# Tuning a nanobody against ParE

The surface this nanobody covered was a mostly helical patch, with a little strand alongside, on the plasmid stabilization system protein ParE from Bacillota. The structures and binding effects described here may be plausible, but all were computed rather than measured.

Target sequence: MSNSYKIVYYPVATEDIIGILDYISIDDPPVAYKLIDKINVSISSLALFLYKGTIPRDFYLNSKGYRMLIIDSYIVFYLVNDSSRIIEIMRVVSSRQNYKTFL

Starting nanobody: DVQLVESGGGLVQPGGSLRLSCAASGFTFSDYNMGWFRQAPGKEREFIGAIIVRINLAYYAISERGRFTISRDNSKNTLYLQMNSLRPEDTAVYYCAASRAIGSRFRNPPDYDYWGQGTLVTVSS

Modelled complex:
């Protein structure tokens, strides 16, 4: 019996993850592997813990239903689609960026 | 010794489907990024798509438009390419490849350390 939601990555979120890993692995490949593991564990947990991420304080992001999952210095923006039983991974960005320009 | 062995190629009619397999040995599968490429006669090797095995995250060349799906089975150290709605233009030798590199450059053949011998797919009526 599966009560879990399906995790779906938007293409831009995939490119976000790839870019982060590429950036880190230039100087420190072991850190990139550790981040991959943290990302995998944290995002996979959303399949059962749909609302683990926090609600953004920004009105626009909140109004669109976005949630934020923090992984080290990175933020995973995602949506819960109840009708399709899907967690949609929308972006993965550094907390140091002005990510409102990307969303 | 690292080995990649493609299988599942053959003759298929236009509109048909085919699943290719790439059996991997000699390395820890989850430490690698795996890719699929193809090469038609007289053309350069073309990127189809790749997967970051550790997080099961696949991405594709824009031209494939959801006709192709990459998957893996970690218990068998095997990569798959499901190809649907095949066209004569898909006729090529299909290669799998493996790279320890992490990052956005999985589209380029020089970024891959190991290659299979290829399997021929012919799409013809």
């Amino acid at each position: 019996m599966s009560n879990s939601y399906k995790i779906v990555y938007y293409p831009v979120a995939t490119e976000d993850i790839i870019g982060i890993l590429d950036y880190i692995s230039i100087d420190d490949p072991p850190v990139a592997y550790k981040l991959i593991d943290k990302i995998n564990v944290s995002i996979s947990s959303l399949a059962l813990f749909l609302y683990k991420g926090t609600i953004p304080r920004d009105f626009y992001l909140n109004s669109k239903g976005y949630r934020m999952l923090i992984i080290d210095s990175y933020i995973v923006f995602y949506l819960v689609n109840d009708s399709s039983r899907i967690i949609e991974i929308m972006r993965v960005v550094s907390s140091r960026q002005n990510y409102k320009t990307f969303l | 010794d690292v080995q990649l062995v493609e299988s599942g190629g053959g003759l298929v009619q236009p509109g048909g489907s085919l699943r290719l397999s790439c059996a991997a040995s000699g390395f820890t599968f989850s430490d690698y990024n795996m890719g699929w490429f193809r090469q038609a006669p007289g053309k350069e090797r073309e990127f189809i798509g790749a997967i970051i095995v550790r997080i099961n995250l696949a991405y594709y060349a824009i031209s494939e438009r959801g006709r192709f799906t990459i998957s893996r089975d970690n218990s068998k150290n095997t990569l798959y390419l499901q190809m649907n709605s095949l066209r004569p233009e898909d006729t090529a030798v299909y290669y799998c490849a493996a790279s320890r590199a992490i990052g956005s450059r999985f589209r380029n053949p020089p970024d891959y350390d190991y290659w299979g011998q290829g399997t021929l797919v012919t799409v013809s009526s």

Numbering runs sequentially along each chain, not by an antibody scheme. Each mutant was built from and compared with the current lead, the best design up to that point.

1. The first mutant swapped arginine 54 in CDR2 and glycine 103 in CDR3 to threonine. Their original contacts were unknown, since the starting nanobody could not be placed reliably on ParE. Checked in silico, the pair looked like a downgrade. Its placement was also uncertain, leaving no structural explanation.

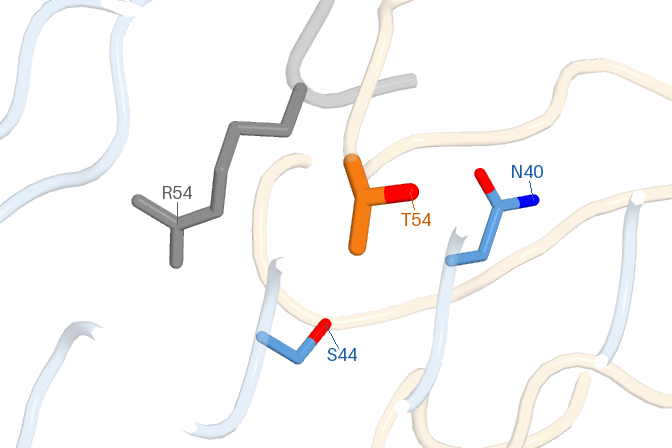
Arginine 54 to threonine near ParE's Asn40 and Ser44, with the old binder overlaid on the new pose, the old side chain gray, the new one orange and target residues blue. Each close-up shows one of several predicted models, with close polar atoms joined by dashes; the discussion ignores those that don't recur across predictions.

2. Tyrosine 112 in CDR3, whose contacts were likewise unknown, went to isoleucine. With this swap applied, predicted binding was enhanced, and the mutant became the current lead. The nanobody now had a credible pose, but Ile112 made no consistent contact with ParE, suggesting an indirect benefit.

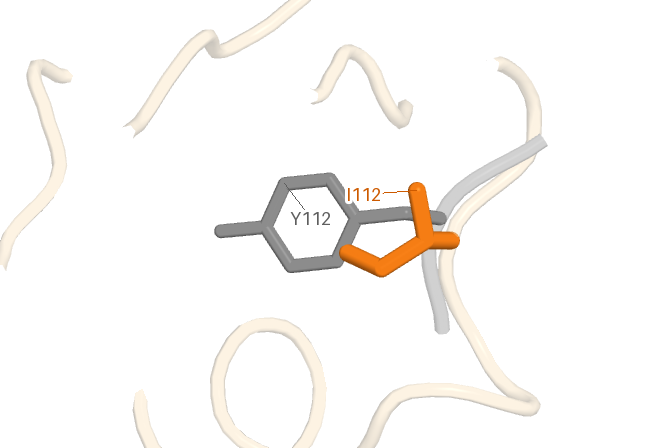
Tyrosine 112 to isoleucine, with the old binder overlaid on the new pose and no target residue nearby.

3. Glycine 103, which grazed ParE's Ile18 and Asp22, went to arginine, and arginine 107, then without a regular partner, to asparagine. Predicted binding strength seemed far lower than for the current lead. The pose became unreliable. Arginine may have crowded the space around glycine, though either swap could have been responsible.

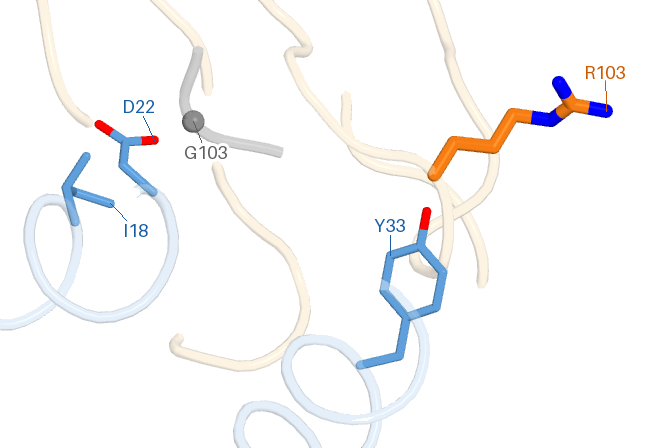
Glycine 103 to arginine, overlaid on the earlier pose near ParE's Ile18, Asp22 and Tyr33.

4. Arginine 100 went to phenylalanine and serine 104 to asparagine. These CDR3 residues had made backbone hydrogen bonds to ParE's Tyr33 and Asp22, respectively. The modelled complex was about as stable as before, and the lead stayed. Both bonds survived, Phe100 leaned on Tyr33, and Asn104 added packing and hydrogen bonding with Asp22. The extra contacts brought no clear gain.

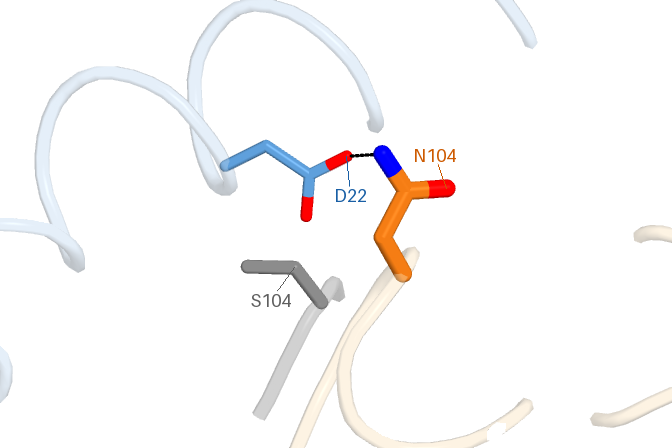
Serine 104 to asparagine beside ParE's Asp22.

5. Valine 53 went to tryptophan and asparagine 108 to serine, neither having engaged ParE consistently. Checked in silico, this looked like a wash, and neither swap was kept. The replacements also stayed out of the interface, which probably explained why even bulky tryptophan was tolerated.

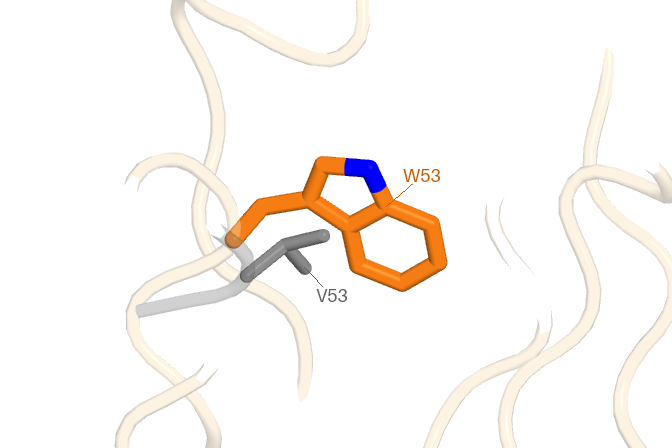
Valine 53 to tryptophan, with no target residue close enough to show.

6. Proline 109 went to glycine and proline 110 to isoleucine, at CDR3 positions without lasting target contacts. With both applied, computed binding improved, making this the current lead. Neither new residue engaged ParE, but the binder's Arg54 gained a backbone hydrogen bond to ParE's Asn40, while its Leu57 left ParE's Ile17. Proline restricts the backbone, so the loop may have been freed to settle differently.

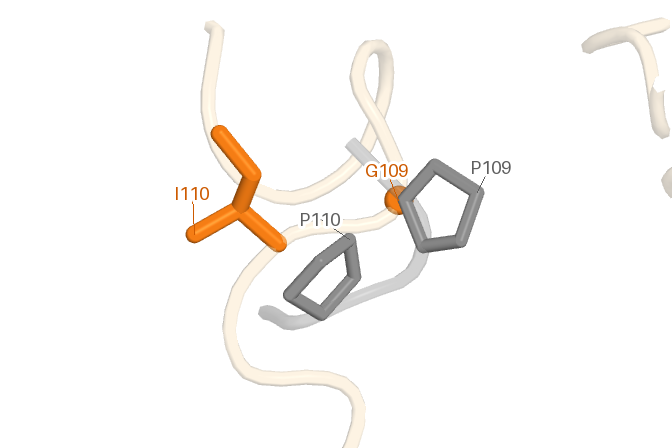
Proline 109 to glycine and proline 110 to isoleucine, with the old binder overlaid on the new pose and no target residue nearby.

7. Arginine 54 went to lysine and aspartate 113 to glutamate. Besides its bond to Asn40, Arg54 had lain against ParE's Tyr33, Ile36 and Asp37, forming a salt bridge with the last; Asp113 had no regular partner. Predicted binding seemed weaker than for the current lead. Lys54 kept only the salt bridge and the Ile36 contact, and Glu113 remained unengaged. Losing arginine's broad, flat tip was a plausible cause.

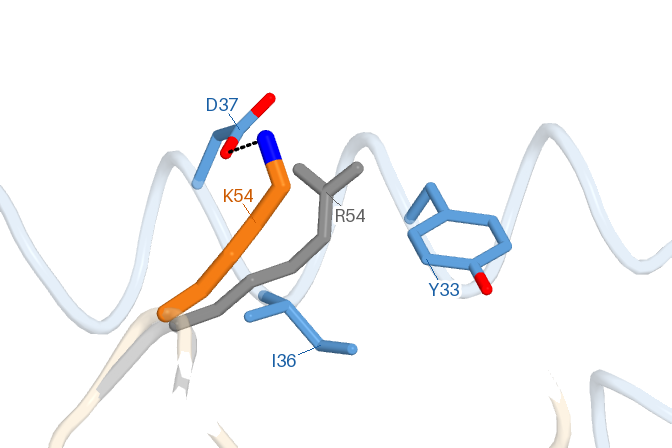
Arginine 54 to lysine beside ParE's Tyr33, Ile36 and Asp37.

8. Aspartate 113, outside the interface, went to glutamate on its own. The complex was expected to be about as stable as before, so the lead was unchanged. Glu113 again found no partner, and the result pointed to lysine as the previous mutant's problem.

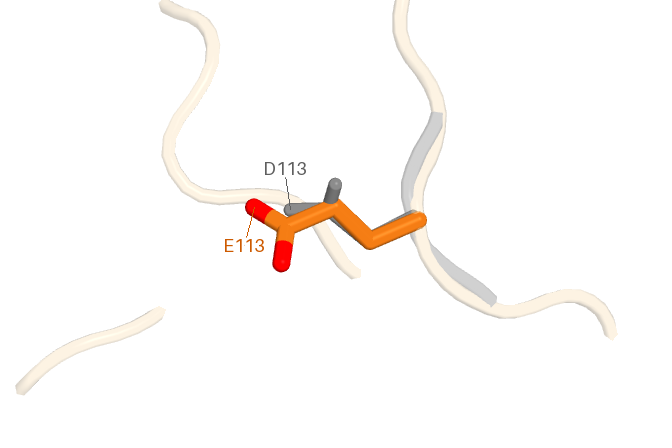
Aspartate 113 to glutamate, with no target residue in range.

9. Isoleucine 55, nestled against ParE's Ile17, Ile36 and Asn40, went to tyrosine. Isoleucine 102, resting on ParE's Ser25 and Tyr33, went to proline. In silico, this looked like a severe downgrade. No dependable pose remained. Tyrosine may have been too large, or proline may have distorted CDR3.

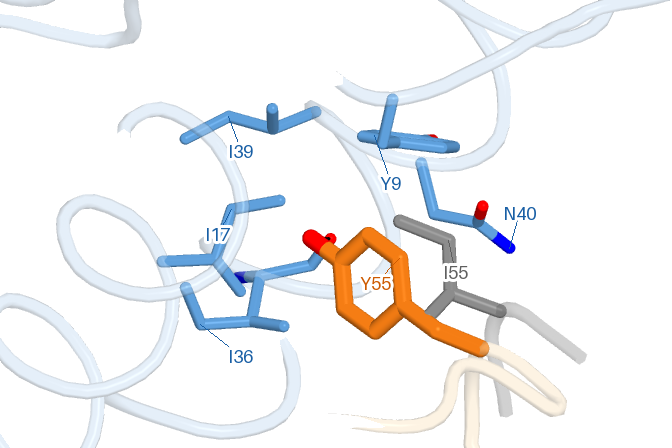
Isoleucine 55 to tyrosine among ParE's Tyr9, Ile17, Ile36, Ile39 and Asn40.

10. Arginine 100, with its backbone bond to ParE's Tyr33, went to isoleucine, and isoleucine 102, against Ser25 and Tyr33, to tyrosine. With these applied, predicted binding was reduced. Ile100 kept the bond, while Tyr102 contacted ParE's Leu21, Tyr33 and Ile36 and hydrogen bonded to Ser25. These contacts did not explain the decline.

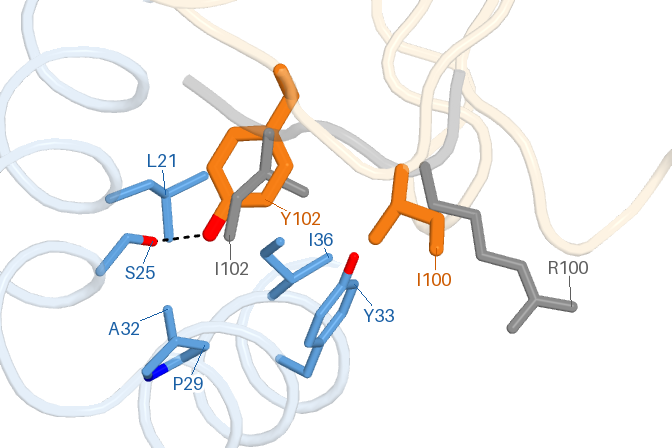
Isoleucine 102 to tyrosine and arginine 100 to isoleucine, near target residues including Leu21, Ser25, Tyr33 and Ile36.

11. Arginine 100, still bonded to ParE's Tyr33, went to aspartate, and arginine 107 to tyrosine. In the current lead, Arg107 formed a salt bridge with ParE's Glu15 and touched Ile18. Modelled binding strength seemed far lower. The nanobody could no longer be placed with confidence. Tyrosine could not have kept that bridge, and the loss of positive charge may have suited this acidic patch poorly, but neither swap was tested alone.

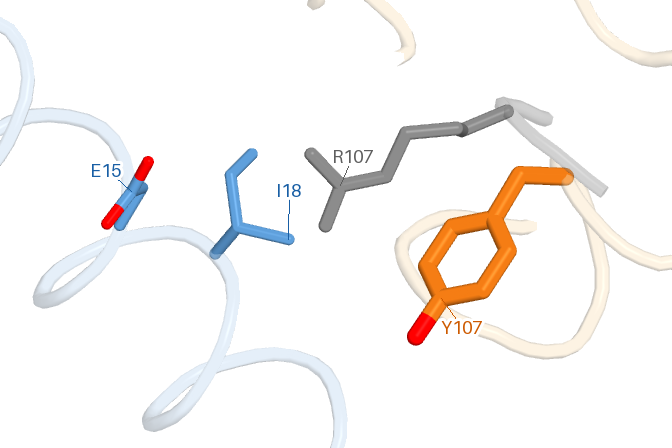
Arginine 107 to tyrosine near ParE's Glu15 and Ile18.

12. Isoleucine 55, against ParE's Ile17, Ile36 and Asn40, went to tryptophan, and leucine 57, against Tyr9 and Thr14, to isoleucine. The resulting complex was predicted to be less stable. Ile57 kept the same partners, and Trp55 added contacts, including hydrogen bonds to ParE's Tyr9 and Asn40. However, the binder's Arg54 lost ParE's Ile36 and its Ile102 lost Tyr33, so the large ring may have unsettled the surrounding fit.

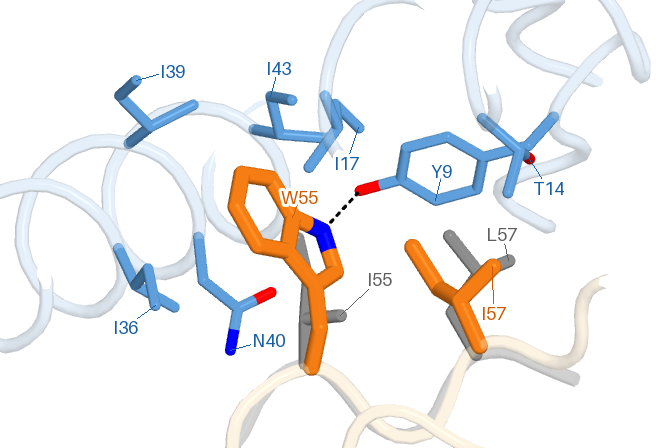
Isoleucine 55 to tryptophan and leucine 57 to isoleucine, near target residues including Tyr9, Thr14, Ile17, Ile36 and Asn40.

13. Arginine 54, spanning ParE's Tyr33, Ile36, Asp37 and Asn40, went to lysine alone. Checked in silico, it looked like a downgrade. Lys54 again held Ile36 and the Asp37 salt bridge but gave up Tyr33 and Asn40. In this setting, positive charge apparently supplied only part of what arginine offered.

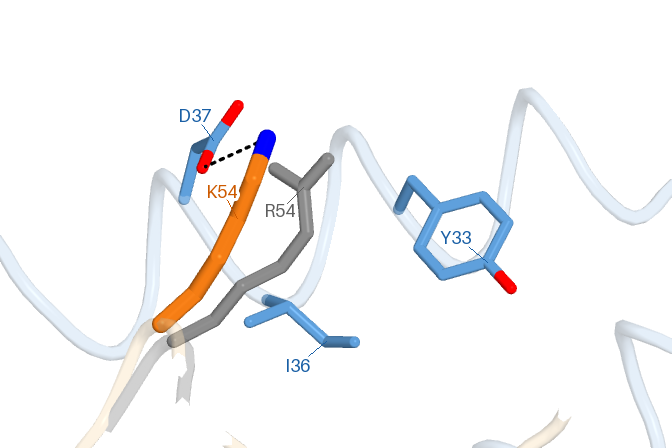
The lone swap of arginine 54 to lysine, near ParE's Tyr33, Ile36 and Asp37.

14. Leucine 57, touching ParE's Tyr9 and Thr14, went to phenylalanine. Serine 104, by now hydrogen bonded to ParE's Asp22 through both backbone and side chain, went to glutamine. With both applied, computed binding was reduced. Phe57 also reached ParE's Ile17 and Ile18, but Gln104 kept only the backbone bond, and the binder's Arg54 lost Tyr33 and Asn40. Those losses may have outweighed the added packing.

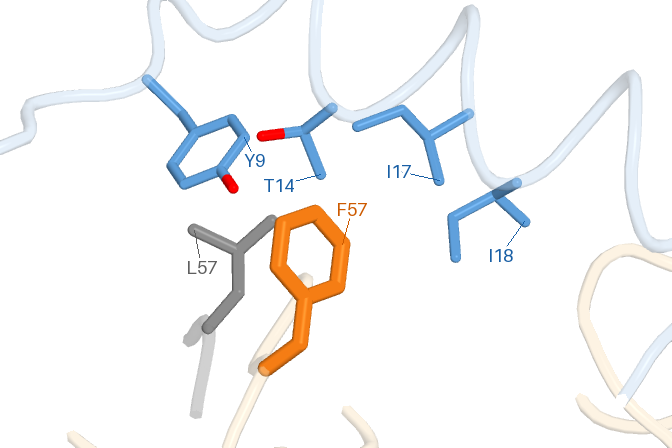
Leucine 57 to phenylalanine beside ParE's Tyr9, Thr14, Ile17 and Ile18.

15. The binder's asparagine 33, a CDR1 residue with no lasting target contact, went to threonine. Arginine 54, against ParE's Tyr33, Ile36, Asp37 and Asn40, went to lysine. Predicted binding strength seemed far higher, and this became the current lead. Lys54 bridged to Asp37 and lay against Ile36 and Asn40. The binder's Ile52 picked up Ile36, while its Ile55 traded that contact for ParE's Ile39 and a backbone hydrogen bond to Tyr9. Since lysine alone had hurt, Thr33 made the difference, at least alongside it. Threonine did not engage ParE itself, so it may have repositioned CDR2.

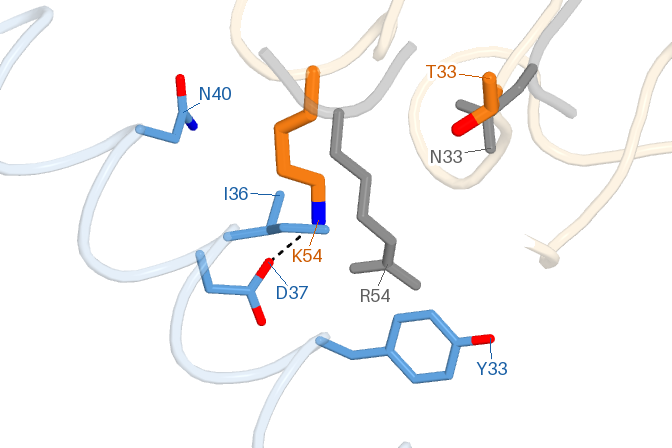
Arginine 54 to lysine and asparagine 33 to threonine, with ParE's Tyr33, Ile36, Asp37 and Asn40.

16. Lysine 54, contacting ParE's Ile36, Asp37 and Asn40, went back to arginine, and serine 104, bonded to Asp22, to glycine. The complex was expected to be far less stable. Arg54 kept the salt bridge but missed Asn40, Gly104 retained only the backbone bond, and the new contacts of the binder's Ile52 and Ile55 vanished. Both a shift in CDR2 and the missing serine hydroxyl could have contributed.

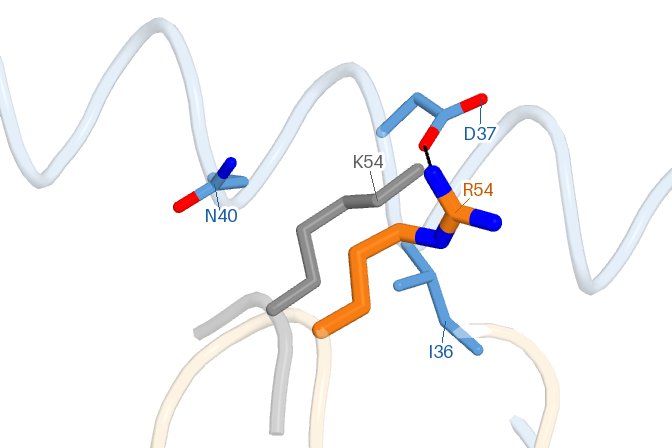
Lysine 54 to arginine near ParE's Ile36, Asp37 and Asn40.

Mutant 15 was the best design, with a confidently modelled interface and far better predicted binding than the start. It carried Thr33, Lys54, Gly109, Ile110 and Ile112.

Final nanobody: DVQLVESGGGLVQPGGSLRLSCAASGFTFSDYTMGWFRQAPGKEREFIGAIIVKINLAYYAISERGRFTISRDNSKNTLYLQMNSLRPEDTAVYYCAASRAIGSRFRNGIDIDYWGQGTLVTVSS

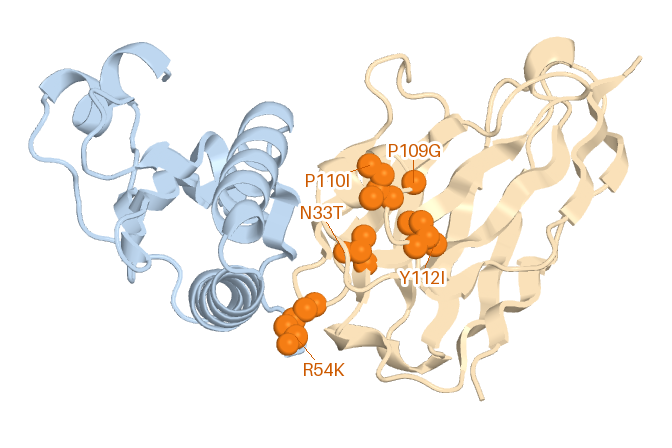
The final complex, with ParE pale blue, the nanobody pale orange and side chains that differ from the start as orange spheres.

The predictions favored a binder that covered ParE's hydrophobic residues with medium-sized aliphatic side chains. In CDR2, Ile52 met ParE's Ile36, Ile55 met Ile39 and Asn40, and Leu57 covered Tyr9, Thr14, Ile17 and Ile18, the last shared with the binder's Tyr59. In CDR3, Ile102 rested on ParE's Leu21 and Tyr33, and Arg100 made a backbone bond to Tyr33 that other side chains could also support.

The target's acids were paired with positive or hydrogen-bonding partners: Asp37 with Lys54, Glu15 with Arg107 and Asp22 with Ser104, where asparagine also seemed tolerable. Lysine at 54 was favored only alongside the binder's Thr33, and most retained swaps lay outside the interface, so residues that may shape the loops deserve attention. Although the evidence came from paired swaps, the predictions argued against aromatics at binder positions 55, 57 and 102, proline at 102, replacing Gly103 or Arg107, and losing the side-chain hydrogen bond at 104.